# Mutating a nanobody against a RelE/StbE family toxin

The target is a bacterial type II toxin-antitoxin system mRNA interferase toxin of the RelE/StbE family.

Target sequence: MAYQVRIAKSATREIRSLDPQVKERIKVKLRWLGDNAEKVIHHRLSGLVLNQKEVFRLRVGDWRVFYLLSHENKEIQVLTVIHRSEAYRSLP

Starting nanobody, numbered sequentially: QVQLVESGGGLVQAGGSLRLSCAASGLTSTPITMGWFRQAPGKEREFVAAIVLVAGAKYADSVKGRFTISRDNSKNTQYLQMNSLKPEDTAVYYCAASHGSQYRRESAYGYWGQGTQVTVSS

Backbone model:
């Protein structure tokens, strides 16, 4: 059963600034994530909570897509996208 | 109405320490990035530090090893511990917040505080 993928305003701006090929790869992978959300093992970020919800990560090449997940509402909310070089810090 | 309120500024001798706080109210969701900028007299506002929820702490080169940023998401509050202060750190310090991950440029931030004065005497 497909989940609705919503992209936050800030994430939309971030994605629009990327090279066209990177944008397309992210779009394809997010569609896949929505279509497979019940079956896929989601990568949870340990100790990271936003608005009382756990934060998850999706790898797309050198980019990381961070999202919230609701199985109850069958929704994925994309929060932000960052390059892997910026993501290699001591995460909580 | 979103408000960011800085506190903890003041006068301190060189080599001393101060701890700045920034409390955010009126936010409907926790910001991804909270940061600090500073502006010295006659200079442009410059990046000092930021904590990005999914990427950790980021620092300007001039403060690395001396300043430590942290945040308490349950209170929408961030802190800047400033150690080994120098006269060159004298500035108005501004708190800022963003729902995105870009942290270095002023234009990345949609919410700003009014600033708190830090003065480091020699």
């Amino acid at each position: 059963m497909a989940y609705q993928v919503r992209i936050a305003k800030s994430a939309t701006r971030e994605i629009r600034s990327l090279d066209p090929q990177v944008k397309e790869r992210i779009k394809v992978k997010l569609r896949w994530l929505g279509d497979n959300a019940e079956k896929v093992i989601h990568h949870r970020l340990s100790g990271l909570v936003l608005n009382q919800k756990e934060v998850f990560r999706l790898r797309v090449g050198d980019w990381r897509v961070f999202y919230l997940l609701s199985h109850e509402n069958k929704e994925i909310q994309v929060l932000t996208v960052i390059h892997r070089s910026e993501a290699y810090r001591s995460l909580p | 109405q979103v408000q960011l309120v800085e506190s903890g500024g003041g006068l301190v001798q060189a080599g001393g320490s101060l701890r700045l706080s920034c409390a955010a109210s009126g936010l409907t969701s926790t910001p991804i990035t909270m940061g600090w900028f500073r502006q010295a007299p006659g200079k442009e506002r410059e990046f000092v530090a930021a904590i990005v929820l999914v990427a950790g702490a980021k620092y300007a080169d001039s403060v690395k090893g001396r300043f430590t940023i942290s945040r308490d998401n349950s209170k929408n509050t961030q802190y800047l511990q400033m150690n080994s202060l120098k006269p060159e750190d004298t500035a108005v310090y501004y708190c800022a917040a963003s729902h995105g991950s870009q942290y270095r440029r002023e234009s990345a931030y949609g919410y700003w505080g009014q600033g708190t004065q830090v003065t480091v005497s020699s």

All structures and effects on binding described here are computed predictions, not laboratory measurements.

1. The first mutant combines G100V and Y103A in the nanobody's CDR3. In the starting design, our first reference, G100 grazes target S10, E14 and T80, while Y103 hydrogen-bonds to target E86. Predicted affinity decreases sharply. The model cannot place the mutant reliably, so crowding by the valine and loss of the tyrosine's bond both remain possible causes.

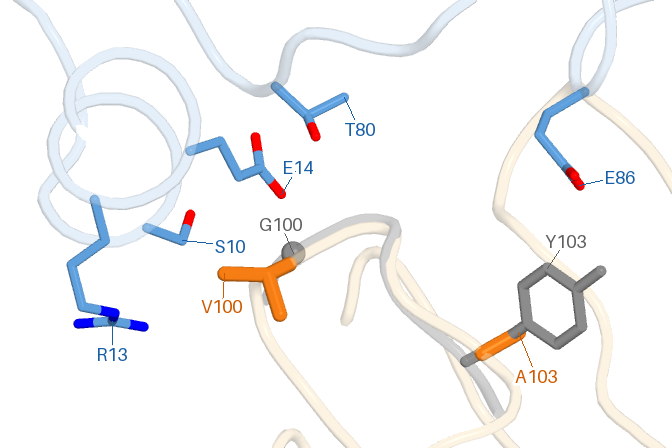
G100V and Y103A laid onto the reference pose near target S10, E14, T80 and E86, with old side chains gray, new ones orange and target residues blue. Throughout, dashed lines are the polar contacts of just the one model drawn; the text goes by what most predictions agree on, which may be fewer bonds.

2. G100T changes that lightly contacting glycine alone. The mutant is less likely to bind, by the model. The threonine rests against target E14, but neighboring S101 loses its packing with target T80. A side chain here probably nudges the loop out of its seat.

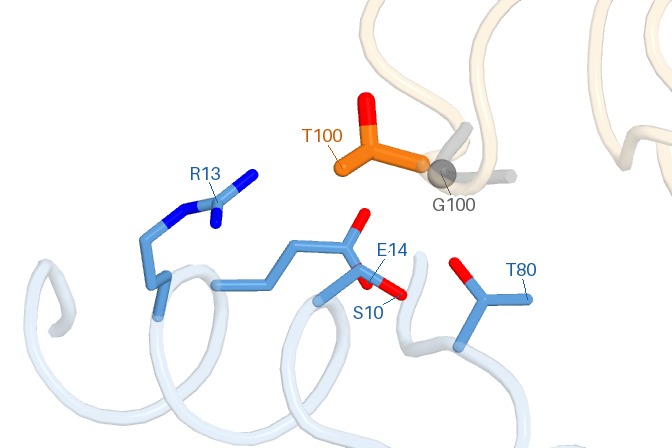
G100T with target S10, R13, E14 and T80.

3. S29N and I32L alter CDR1, where S29 only brushes target N51 and I32 lies against target L79 and T80. The pair is predicted to boost binding and becomes the reference. N29 hydrogen-bonds to N51, and L32 adds target L50 to its existing contacts. The longer polar group and the rebranched hydrophobe may each reach better, and this mutant cannot separate them.

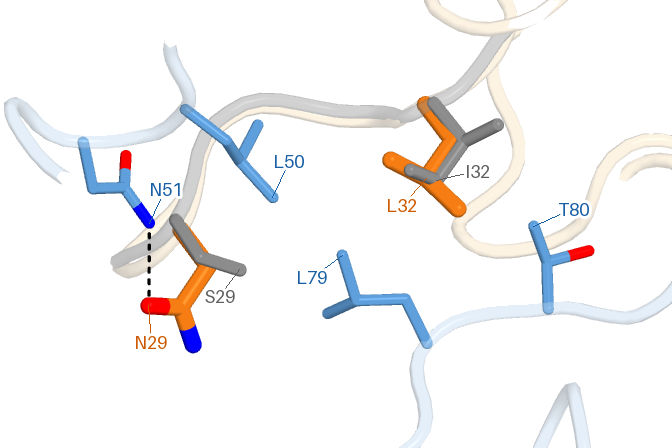
S29N and I32L with target L50, N51, L79 and T80.

4. N29D changes the residue bonded to target N51, and L53Y replaces a CDR2 leucine that sits against target L48 and L50. Predicted affinity hardly moves, so the reference stays. D29 preserves the bond. Y53 adds contact with target V49 and hydrogen-bonds to the backbone of V49 and L50. These bonds may merely repay the cost of taking polar groups out of water.

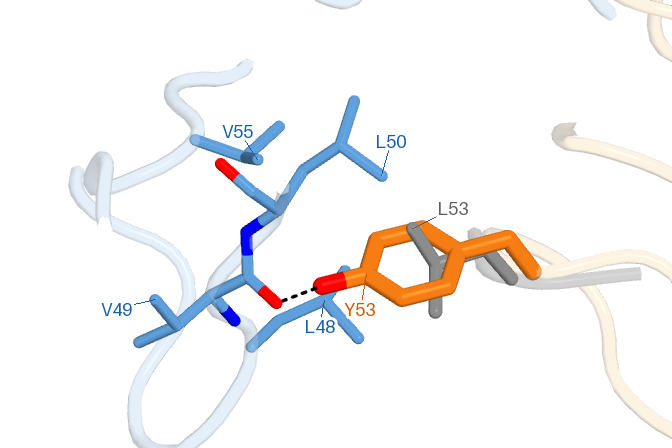
L53Y with target L48, V49, L50 and V55.

5. H99E replaces a CDR3 histidine whose backbone hydrogen-bonds to target S10. The mutation is predicted to be harmless, without a gain, and is not kept. Glutamate makes the same bond, as one would expect of a main-chain contact.

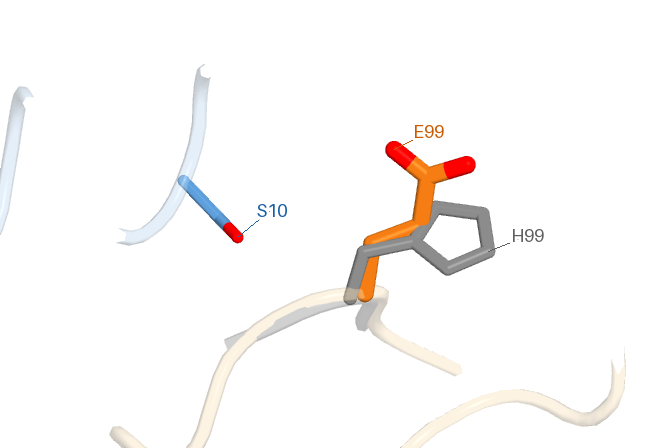
H99E with target S10.

6. N29S takes away the asparagine bonded to target N51, while G56R replaces a CDR2 glycine that skims target Y88. Together they are predicted to diminish binding greatly, and no dependable complex emerges. The starting design accommodated S29, so I suspect the arginine, which may be too bulky or restrict a turn that needs glycine.

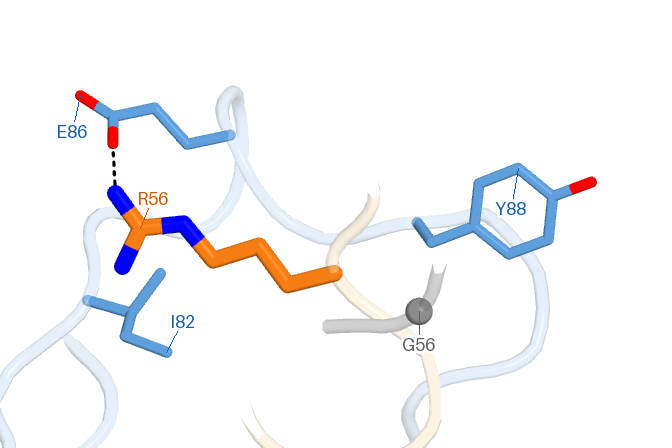
G56R with target I82, E86 and Y88.

7. L53I and Y103H change the leucine against target L48 and L50 and the tyrosine that leans on and bonds to target E86. This mutant is about as likely to bind as the reference, by the model, and is set aside. I53 retains only L48, and H103 scarcely reaches E86. The lost contacts appear dispensable.

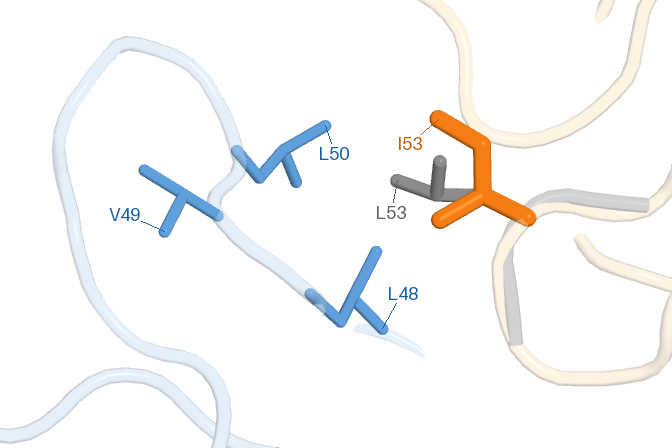
L53I with target L48, V49 and L50.

8. V52I and V54M both lie in CDR2. V52 has no persistent target contact, whereas V54 touches target L48 and F66. Predicted affinity increases, and both mutations enter the reference. I52 still makes no lasting contact. M54 gives up L48 and settles against target F66, T80 and I82, while the nanobody's S101 gains packing with I82 and a hydrogen bond to the target's V81 backbone. A flexible methionine plausibly fits this largely hydrophobic strand surface better, though I52 could help by shaping the loop.

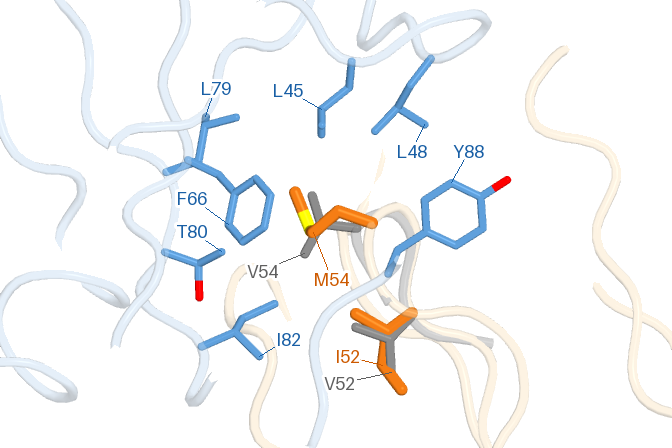
V52I and V54M with target L48, F66, T80, I82 and surrounding residues.

9. G100P puts proline in place of the glycine lying close to target S10, E14 and T80. The mutant is far less likely to bind, by the model, which finds no convincing arrangement. Proline adds bulk and constrains the backbone. Taken with the threonine result, this suggests a need for glycine's small size or flexibility.

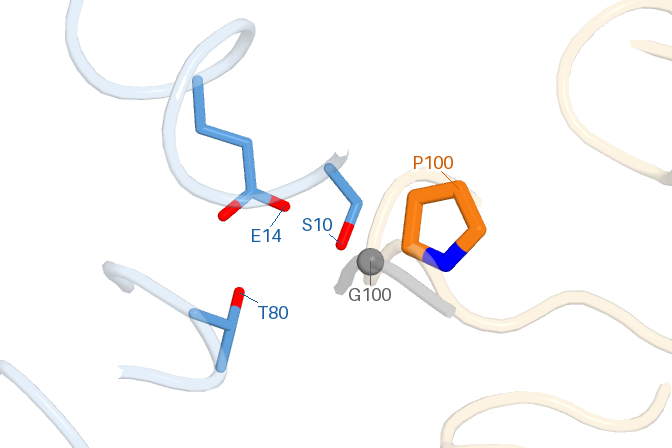
G100P with target S10, E14 and T80.

10. Q102R lengthens a CDR3 side chain that rests on target E14. It is predicted to be helpful and joins the reference. R102 keeps that contact and adds a hydrogen bond to the backbone of target V81, probably thanks to its longer reach. Positive charge may also suit the acidic E14, although no salt bridge is seen.

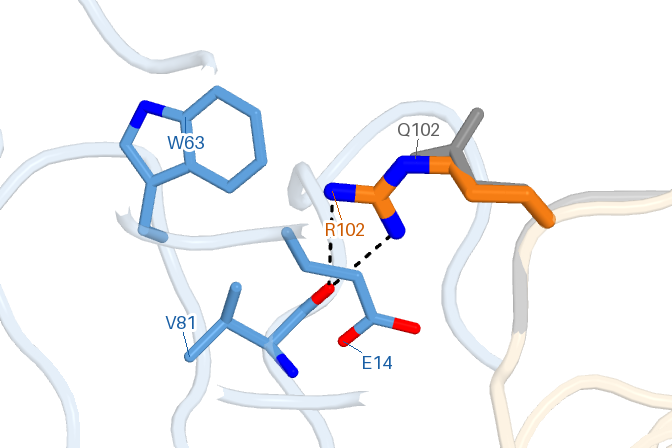
Q102R with target E14, W63 and V81.

11. L53P and G56K replace the leucine contacting target L48 and L50 and the glycine at the edge of target Y88. The predicted affinity decreases steeply, with no trustworthy structure to inspect. Proline could distort CDR2, and lysine, like arginine earlier, puts a long cation at position 56. Either could be responsible.

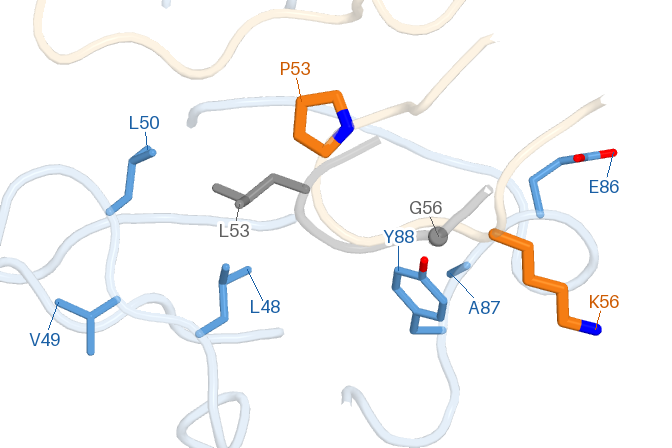
L53P and G56K with target L48, L50, Y88 and their neighbors.

12. M54F and G100Y introduce aromatic rings where methionine meets target F66, T80 and I82 and glycine grazes target S10, E14 and T80. The combination is predicted to be very harmful. F54 nevertheless spreads onto target L45, L48, V55 and L79 and makes a backbone bond with target Y88, while Y100 contacts target S10, R13 and E14. In CDR1, however, T30 loses its bonds to target N51, and L32 leaves target L50. The added bulk seems to shift the nanobody at CDR1's expense. Given the other results at position 100, phenylalanine need not be to blame.

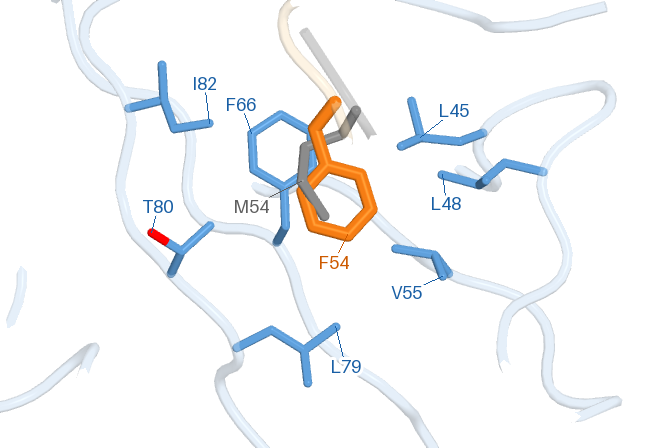
M54F with target L45, L48, V55, F66, L79, T80 and I82.

13. T30N changes a residue that touches target L50 and bonds to target N51 through both backbone and side chain. It comes with A55F, at an alanine resting on target A87. The pair is predicted to diminish binding substantially. N30 retains only the backbone bond. F55 reaches target F66 and I82, but the nanobody's M54 loses I82, its L32 loses target L50 and L79, and its R104 approaches the like-charged target R89. The ring may displace better contacts, though losing the threonine could matter as much.

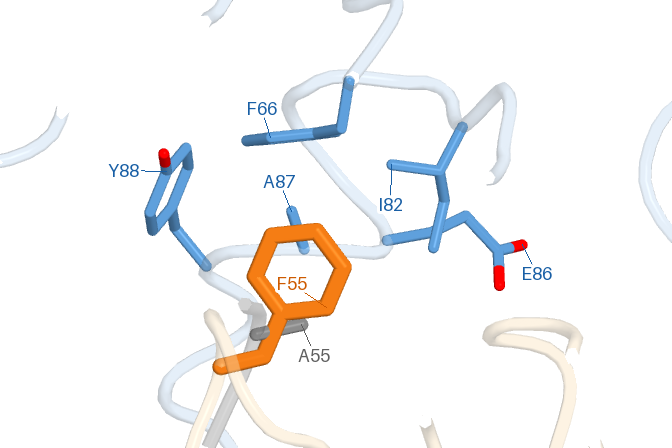
A55F with target F66, I82, E86, A87 and Y88.

14. A55Y again changes the alanine beside target A87, this time with S101Y. The serine bonds through its backbone to target E14 and T80, through its hydroxyl to T80, and nestles against T80 and I82. The model makes this mutant much less likely to bind and gives it no reliable placement. Tyrosine probably overfills the serine's snug site, but a ring at 55 is also suspect.

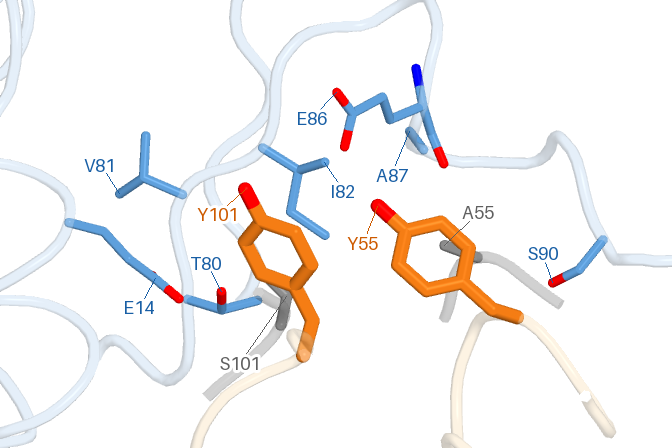
A55Y and S101Y with target E14, T80, I82, A87 and nearby residues.

15. L32I restores the original isoleucine where leucine touches target L50, L79 and T80. Predicted affinity is essentially unchanged, and the reference keeps leucine. I32 loses only L50. That contact seems to matter little here, hinting that S29N supplied more of the earlier CDR1 gain, although the background has since changed.

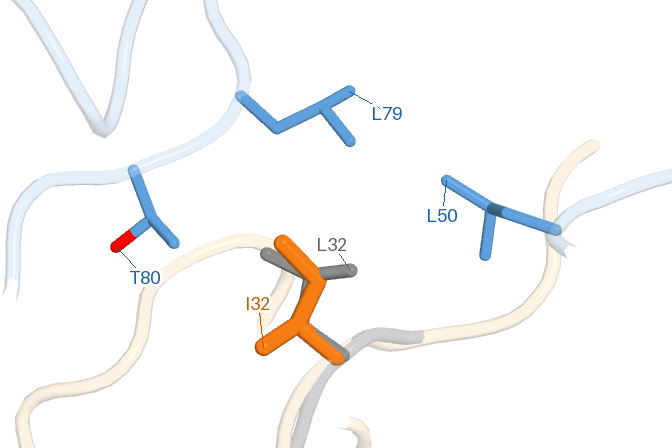
L32I with target L50, L79 and T80.

16. L53R and R102H replace the leucine against target L48 and L50 and the arginine that contacts target E14 and bonds to the target's V81 backbone. They are predicted to be strongly harmful, and the complex is too uncertain to interpret. A charge probably suits the leucine patch poorly, and histidine may fall short of V81, but neither mutation is isolated.

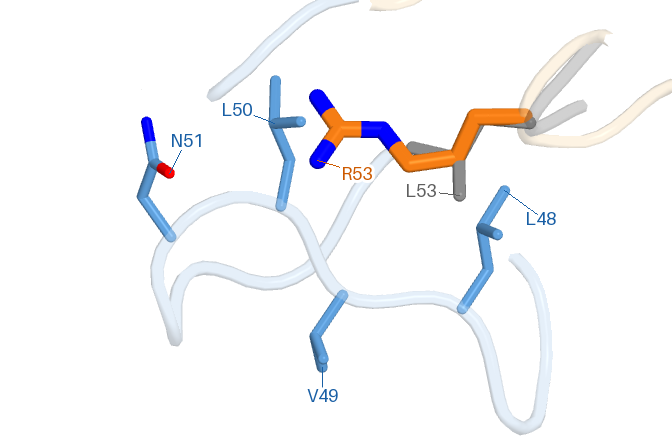
L53R laid onto the reference pose near target L48, V49, L50 and N51.

The best design overall is mutant 10, carrying S29N, I32L, V52I, V54M and Q102R. It is far more likely to bind than the starting nanobody, by the model, and its interface is predicted with confidence.

Final sequence: QVQLVESGGGLVQAGGSLRLSCAASGLTNTPLTMGWFRQAPGKEREFVAAIILMAGAKYADSVKGRFTISRDNSKNTQYLQMNSLKPEDTAVYYCAASHGSRYRRESAYGYWGQGTQVTVSS

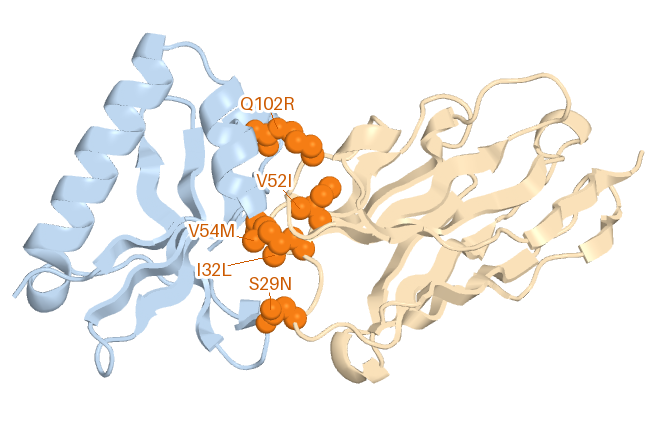
The final complex, with the target pale blue, the nanobody pale orange and side chains that differ from the start shown as orange spheres.

Against this target, the predictions favor moderately sized hydrophobes over the strand residues L48, L50, F66, L79, T80 and I82. The nanobody supplies leucine or isoleucine at 32, methionine at 54 and an uncharged residue such as leucine at 53. Polar contacts surround this patch: nanobody N29 and T30 bond to target N51, S101 to target E14 and T80, and R102 to the target's V81 backbone, while K58 forms a salt bridge with target E86. Nanobody positions 99 and 103 appear more forgiving.

The predictions most clearly favor keeping glycine at nanobody position 100. On evidence from paired mutations, they also favor G56, small residues at 55 and 101, and avoiding proline or arginine at 53. Added bulk is disfavored wherever its new contacts come at the cost of those CDR1 already makes.